# Nanobody substitutions against a Carnobacteriaceae tetratricopeptide repeat-containing protein

Target sequence: MQPEKRENEPIICIEPSAEFYFKRGWKAFQKSRLHDAEKYFERAASLAQDEMDRVFGLCQVALIKQHQGNYQASADLLESLIKGGLGYFPEVYYFQANNFAFLEDFLRALKYTQVYLYLEPSGDYQQEAEQFQAELEIELDNF

Starting nanobody, numbered sequentially like the target: DVQLVESGGGLVQPGGSLRLSCAASESTFSFYIMAWYRQGPGEQRELVAVIFSGRFTDYADSVKGRFTISRDNAKNMVYLLMSNLRPEDTAVYYCNRILGAPWGQGTQVTVSS

Structure prediction before any mutation:
Amino acid sequence: MQPEKRENEPIICIEPSAEFYFKRGWKAFQKSRLHDAEKYFERAASLAQDEMDRVFGLCQVALIKQHQGNYQASADLLESLIKGGLGYFPEVYYFQANNFAFLEDFLRALKYTQVYLYLEPSGDYQQEAEQFQAELEIELDNF
Amino acid sequence: DVQLVESGGGLVQPGGSLRLSCAASESTFSFYIMAWYRQGPGEQRELVAVIFSGRFTDYADSVKGRFTISRDNAKNMVYLLMSNLRPEDTAVYYCNRILGAPWGQGTQVTVSS
Repeated sequence: MQPEKRENEPIICIEPSAEFYFKRGWKAFQKSRLHDAEKYFERAASLAQDEMDRVFGLCQVALIKQHQGNYQASADLLESLIKGGLGYFPEVYYFQANNFAFLEDFLRALKYTQVYLYLEPSGDYQQEAEQFQAELEIELDNF
Repeated sequence: DVQLVESGGGLVQPGGSLRLSCAASESTFSFYIMAWYRQGPGEQRELVAVIFSGRFTDYADSVKGRFTISRDNAKNMVYLLMSNLRPEDTAVYYCNRILGAPWGQGTQVTVSS
């Protein structure tokens, strides 16, 4: 038993893809709908067919979480990326250091700041990272 | 903070082409969504093109088929190749990233006969 369908009416179907959800996430971000943007970037990452697109999507999620002050969730996500051996993403370590500083884990904040400075000695955040390292060292010495 | 510096603008005739460049000094450039914007005289800044992980892009309707955004992550560069330029493309062009950075001075594109 096979119901006949009406062949002459088009059915518009939006195929889910990583690219589709990257575009939706970007559109939501432009409208300051950060929770929607995060959701769409997560969906884009889950549908990605290569690892670079997947990691790219997860980085957007982690950065939005950090921007919203959800430092523990951002740190958990960035830690999973670092554990995966993604050493060609040096600013992940700088952003992770910021997460741990806000979480008052100053030892980890210092560790990741030092990894960033090793990987990017002349990067855009170098001066900020050097100042940050000095402040963390003071915090740890005053323990 | 990140420094984004735009270049490559100039005066061209209608139908001409230009390639704009956006330099970024961060090694994590490859993991930011990057976009080109433009601002014409007396207008608000408007989105022109966006690039994601390197293959996925999107464009304003007014520039589709004429403009191409691309990135070279090894050089920390984003480009906007503009073809078949029209007088209404006259504007100062800016690049920026998701979650924002300080705006640069931009690069002026003037399309005039």

All structures and binding outcomes described here come from computational prediction, not from measurement.

## S53L

The first candidate carries S53L in CDR2, where the serine hydrogen-bonds to target D53 and rests against target F56. The substitution is expected to reduce affinity sharply. Leucine touches target F22 and D53, the pose shifts, and binder F31 loses target V55, F56 and C59. A bulky group without a hydroxyl probably suits this spot beside a carboxylate poorly. The starting design remains the template, on which the next candidate is built.

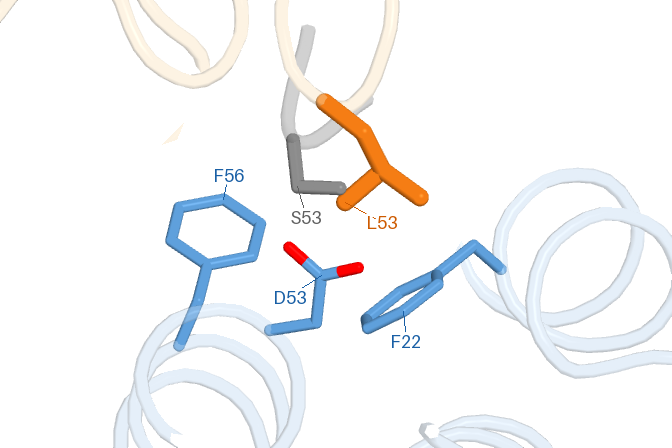
S53L with target F22, D53 and F56, showing the old side chain in gray, the new one in orange and target residues in blue. In every panel, a dashed line is a polar contact in that particular model; the text follows the consensus of the predictions, so the two can differ.

## R55L

Binder R55, in CDR2, forms salt bridges with target D50 and D53. Replacing it with leucine is expected to hurt badly. L55 finds no stable partner, and binder F31 trades target M52, V55 and F56 for L63 and F95. Removing a positive charge beside these aspartates is the likely cost.

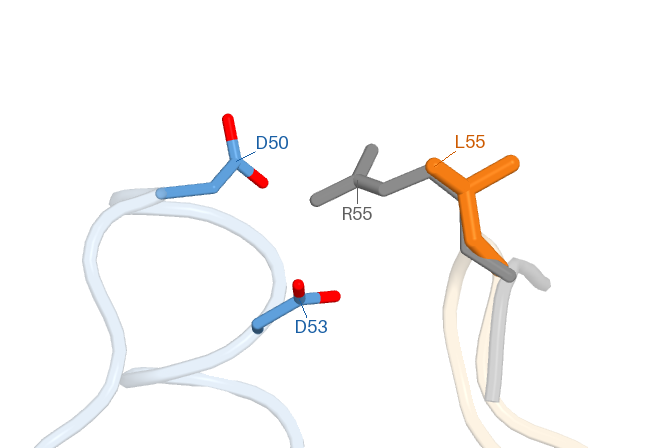
R55L with target D50 and D53.

## R55K

This candidate replaces the same salt-bridging arginine with lysine. R55K is expected to enhance affinity and becomes the template. K55 makes no persistent contact in this model, but in CDR1, S27 gains packing on target Y125 and a hydrogen bond to E128, while T28 reaches target Y94. Unlike leucine, lysine retains a charge that complements the acidic patch, although its own contacts do not explain an advantage over arginine.

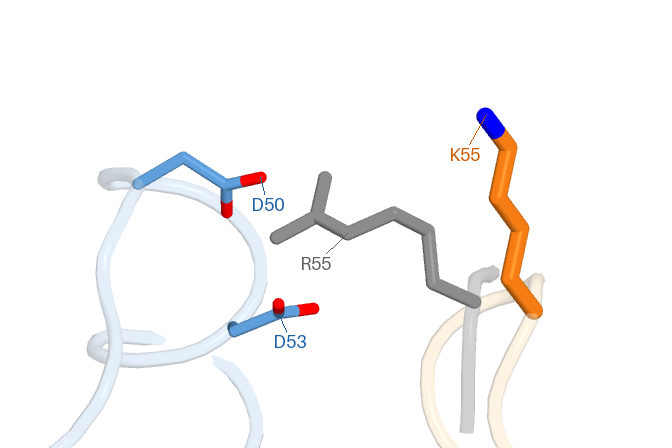
R55K with target D50 and D53.

## F52Y

Binder F52, in CDR2, lies against target F22, K23, W26 and F56. Adding a hydroxyl through F52Y is expected to hurt considerably. Tyrosine keeps the other partners but loses target F56, and the recent CDR1 contacts with target Y94, Y125 and E128 disappear. This largely aromatic site may offer neither room nor a partner for the hydroxyl.

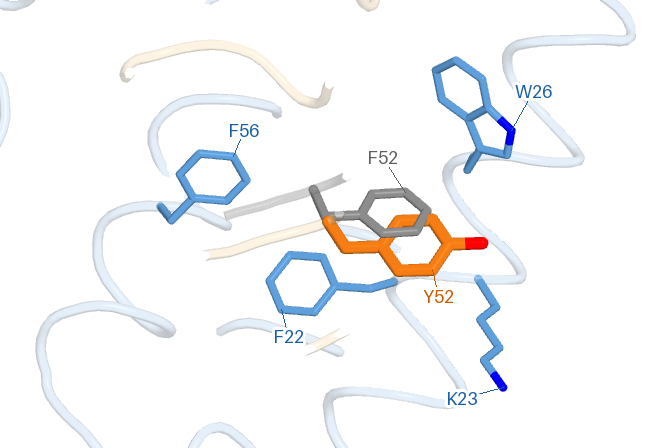
F52Y with target F22, K23, W26 and F56.

## F52I and F56E

Both substitutions remove CDR2 rings: binder F52 from the aromatic site just described, and binder F56 from target A18, E19, F22 and D53. Together they are expected to reduce affinity greatly, and no reliable pose emerges. Lost ring packing and a new negative charge near target E19 and D53 are plausible causes, but their effects cannot be separated.

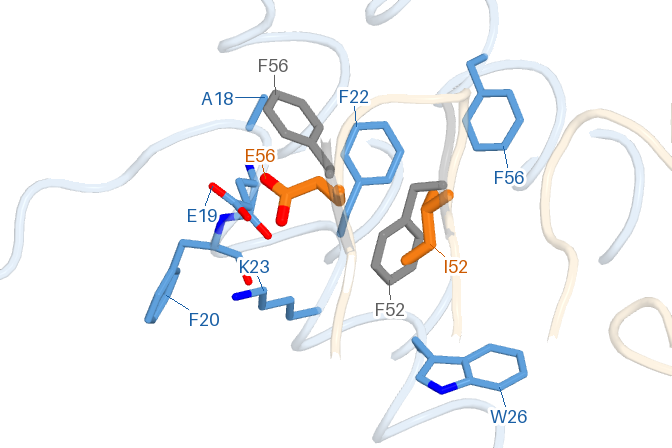
F52I and F56E laid onto the template's pose, with target A18, E19, F20, F22, K23, W26 and F56.

## I33F

Binder I33, in CDR1, contacts target W26, F41, F56 and Q60. A phenylalanine here is expected to hurt severely. It reaches the same residues, but the pose moves and binder S27 and T28 lose their contacts with target Y94, Y125 and E128. Isoleucine probably fills this space already, so a larger ring displaces the nanobody.

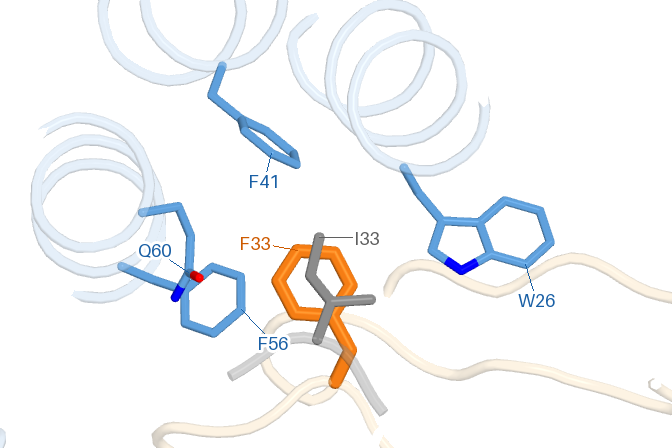
I33F with target W26, F41, F56 and Q60.

## S53L with K55 present

S53L is now applied to the K55 template, again removing the serine that hydrogen-bonds to target D53 and touches target F56. It is once more expected to reduce affinity sharply. This time the model settles on no dependable pose. The agreement across both backgrounds suggests a local need for a small polar residue.

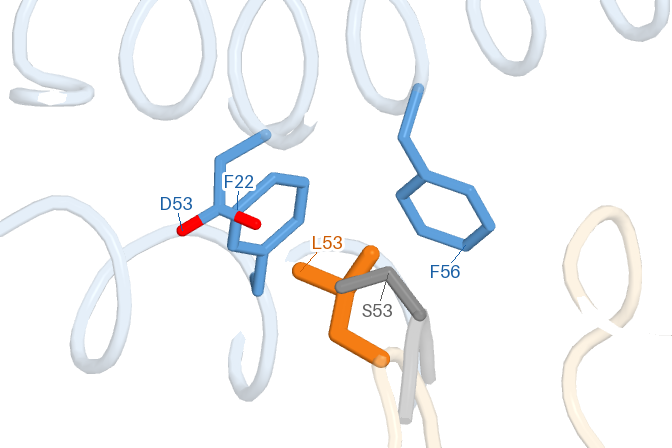
S53L with target F22, D53 and F56.

## F56L

Binder F56 spans target A18, E19, F22 and D53, and this candidate changes it alone, to leucine. The substitution is expected to hurt substantially. L56 retains only target E19 and F22, and the CDR1 contacts with target E128 and Y94 are lost. Hydrophobicity alone seems insufficient, with the breadth of the ring probably needed to cover this surface.

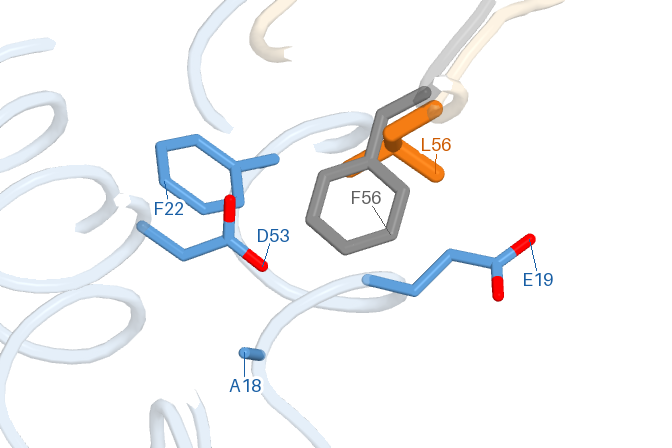
F56L with target A18, E19, F22 and D53.

## A35W

Binder A35, at the end of CDR1, places its methyl group against target W26. A35W is expected to cause a large drop in affinity. Tryptophan still touches target W26, and binder Y32 and R97 gain hydrogen bonds to target Y125, but S27 and T28 lose their hold on target Y94, Y125 and E128. The added bulk probably disturbs how the nanobody sits around target W26.

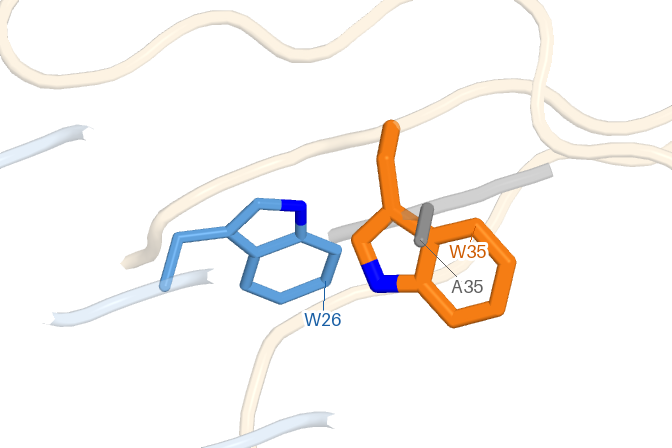
A35W with target W26.

## Y32A and F56I

This candidate shortens binder Y32, which contacts target L63 from CDR1, and replaces the binder F56 ring lying on target A18, E19, F22 and D53. The pair is expected to hurt greatly, leaving no trustworthy pose. Given the F56L result, losing that ring could be enough, and the effect of Y32A alone is unknown.

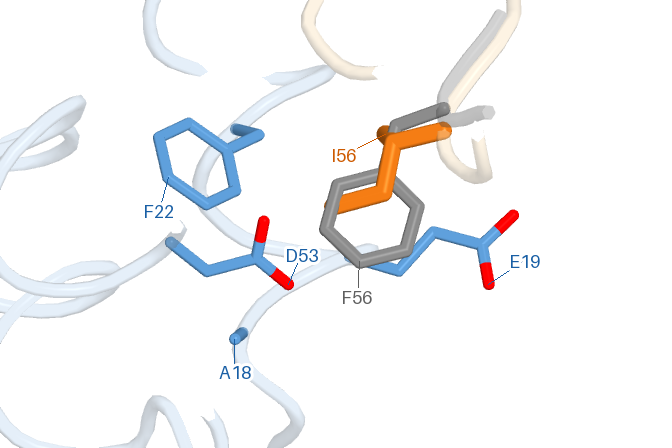
F56I with target A18, E19, F22 and D53.

## S53P

Proline now replaces binder S53, the hydrogen-bond partner of target D53 and neighbor of target F56. S53P is expected to reduce affinity markedly, and the complex cannot be modelled with confidence. Like leucine, proline lacks the hydroxyl, and it may also distort the CDR2 backbone.

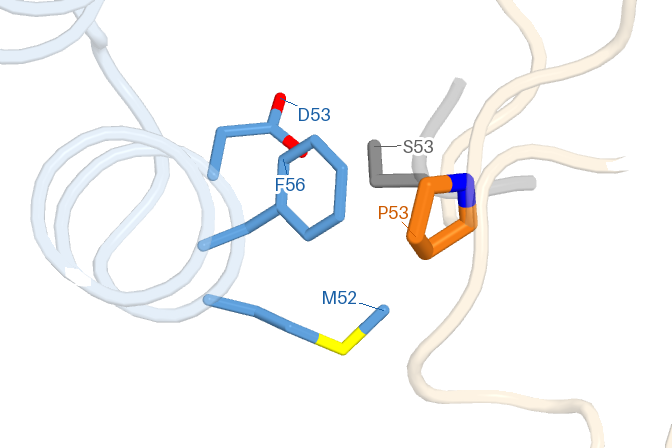
S53P with target M52, D53 and F56.

## T57D and D58G

In CDR2, binder T57 only grazes target E19 and K23, while D58 rests against target K23. Combining T57D with D58G is expected to hurt badly. D57 remains peripheral, G58 has no lasting contact, and the CDR1 contacts of S27 and T28 with target Y94, Y125 and E128 are lost. Removing the acid beside target K23, adding one near target E19, or loosening the backbone could each contribute.

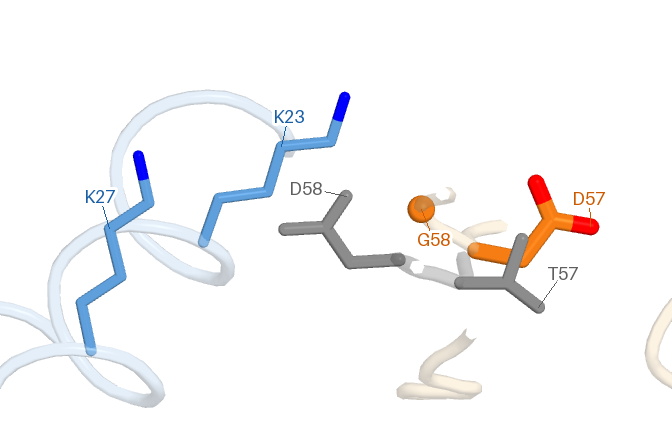
T57D and D58G with target K23 and K27.

## S27V and T28L

In CDR1, binder S27 touches target Y125 and hydrogen-bonds to E128, while T28 contacts target E91 and Y94. Making both nonpolar is expected to help, and this candidate becomes the template, carrying K55 forward.

V27 packs against target Y94, Y116, Y125 and E128 and hydrogen-bonds to E128 through its backbone. L28 adds target F95 to the threonine's partners, and binder D58 gains a salt bridge with target K23. Aliphatic side chains probably cover this aromatic patch more fully, although neither substitution is tested alone.

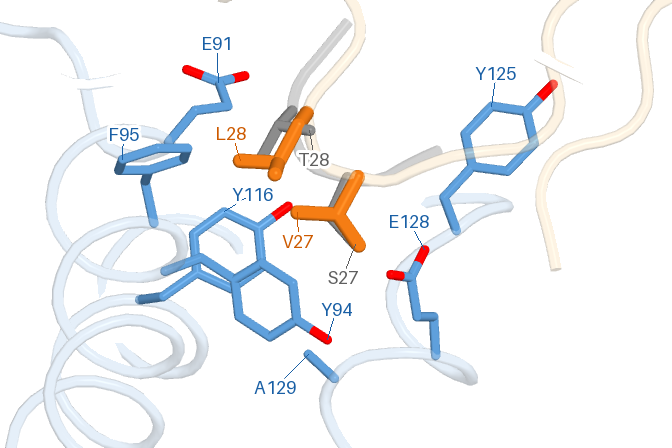
S27V and T28L with target E91, Y94, F95, Y116, Y125, E128 and A129.

## F56G

On the new template, F56G removes the binder side chain that covers target A18, E19, F22 and D53. A steep loss of affinity is expected. No credible pose is found, which suggests that the revised CDR1 cannot compensate for the missing ring, or for the flexibility that glycine adds.

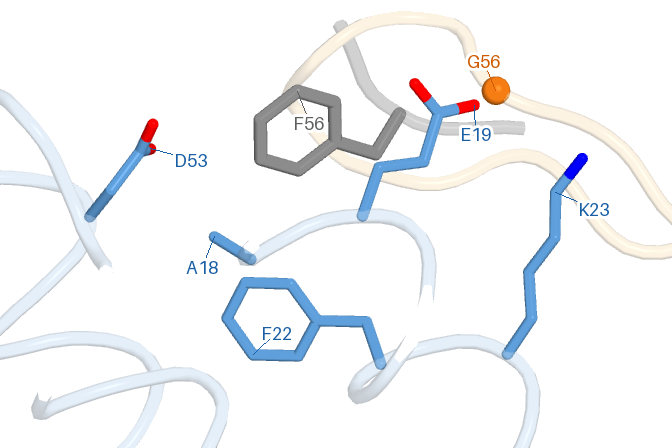
F56G with target A18, E19, F22, K23 and D53.

## Y32F and I98Y

Binder Y32 contacts target L63, and I98, in CDR3, contacts target W26 and F29. Pairing Y32F with I98Y is expected to reduce affinity. F32 keeps its partner, while Y98 additionally reaches target F41, Q60, L63 and I64 and hydrogen-bonds to the Q60 backbone.

However, framework residues A24 and S25 lose target Y125, and the salt bridge from binder D58 to target K23 breaks. The larger residue may gain local contacts at the expense of the interface edges, but a cost from Y32F cannot be excluded.

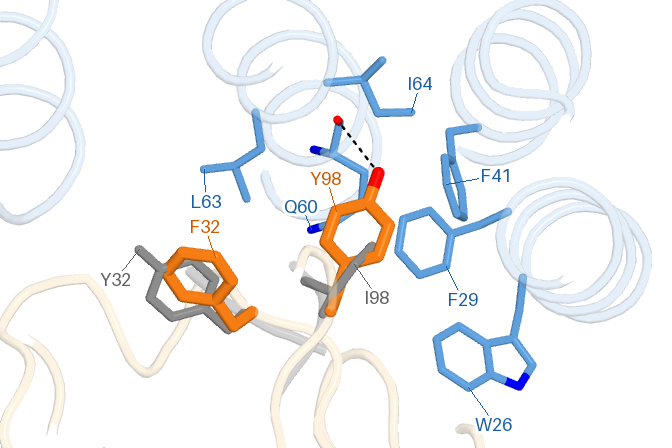
I98Y and Y32F with target W26, F29, F41, Q60, L63 and I64.

## T57H

Binder T57 lies at the margin of the interface, just brushing target E19 and K23. T57H is expected to leave affinity essentially unchanged, and the template keeps its threonine. Histidine is equally peripheral, which probably explains the tolerance.

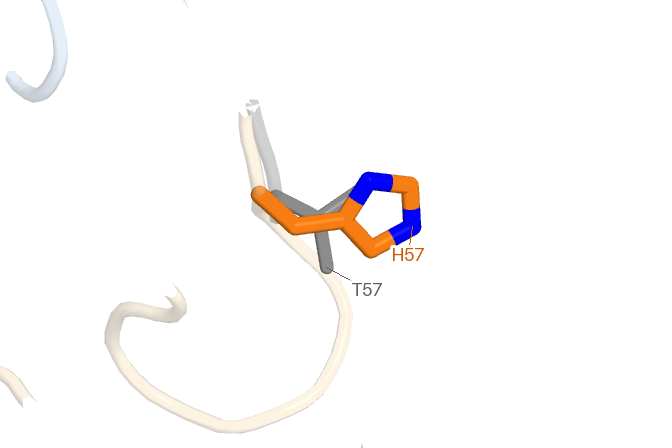
T57H, with no target residue close enough to be drawn.

## Final design: S27V, T28L and R55K

The best design overall carries these three substitutions and is expected to bind more strongly than the starting nanobody.

Final sequence: DVQLVESGGGLVQPGGSLRLSCAASEVLFSFYIMAWYRQGPGEQRELVAVIFSGKFTDYADSVKGRFTISRDNAKNMVYLLMSNLRPEDTAVYYCNRILGAPWGQGTQVTVSS

Its interface is predicted with confidence. In this model, binder K55 does form salt bridges with target D50 and D53, and framework residues A24, S25 and N76 meet target Y125.

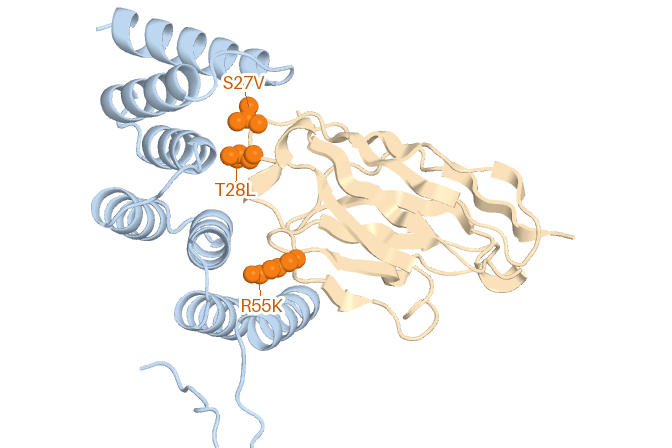
The final complex, with the target in pale blue, the binder in pale orange and the side chains that differ from the start as orange spheres.

## What the predictions favor against this target

The predictions favor a closely fitted hydrophobic center on target F22, W26, F41 and F56, with phenylalanines at binder positions 52 and 56, isoleucine at 33 and a small residue at 35. Binder F31, Y32, L47, V50, I98 and L99 complete this surface, though none is varied alone.

Beside target D50 and D53, the preference is for serine at binder position 53 and a positive charge at 55, with lysine ahead of arginine. Binder D58 complements target K23, while position 57 tolerates histidine. The aromatic patch of target Y94, F95, Y116 and Y125 favors the aliphatic pair V27 and L28 over serine and threonine.

The changes to avoid in the binder are added bulk at 33 or 35, a hydroxyl on the ring at 52, loss of the ring at 56, leucine or proline at 53, and loss of the charge at 55. The pairs T57D with D58G and Y32F with I98Y are also disfavored. Extra contacts at one position are not expected to help if the rest of the interface loosens.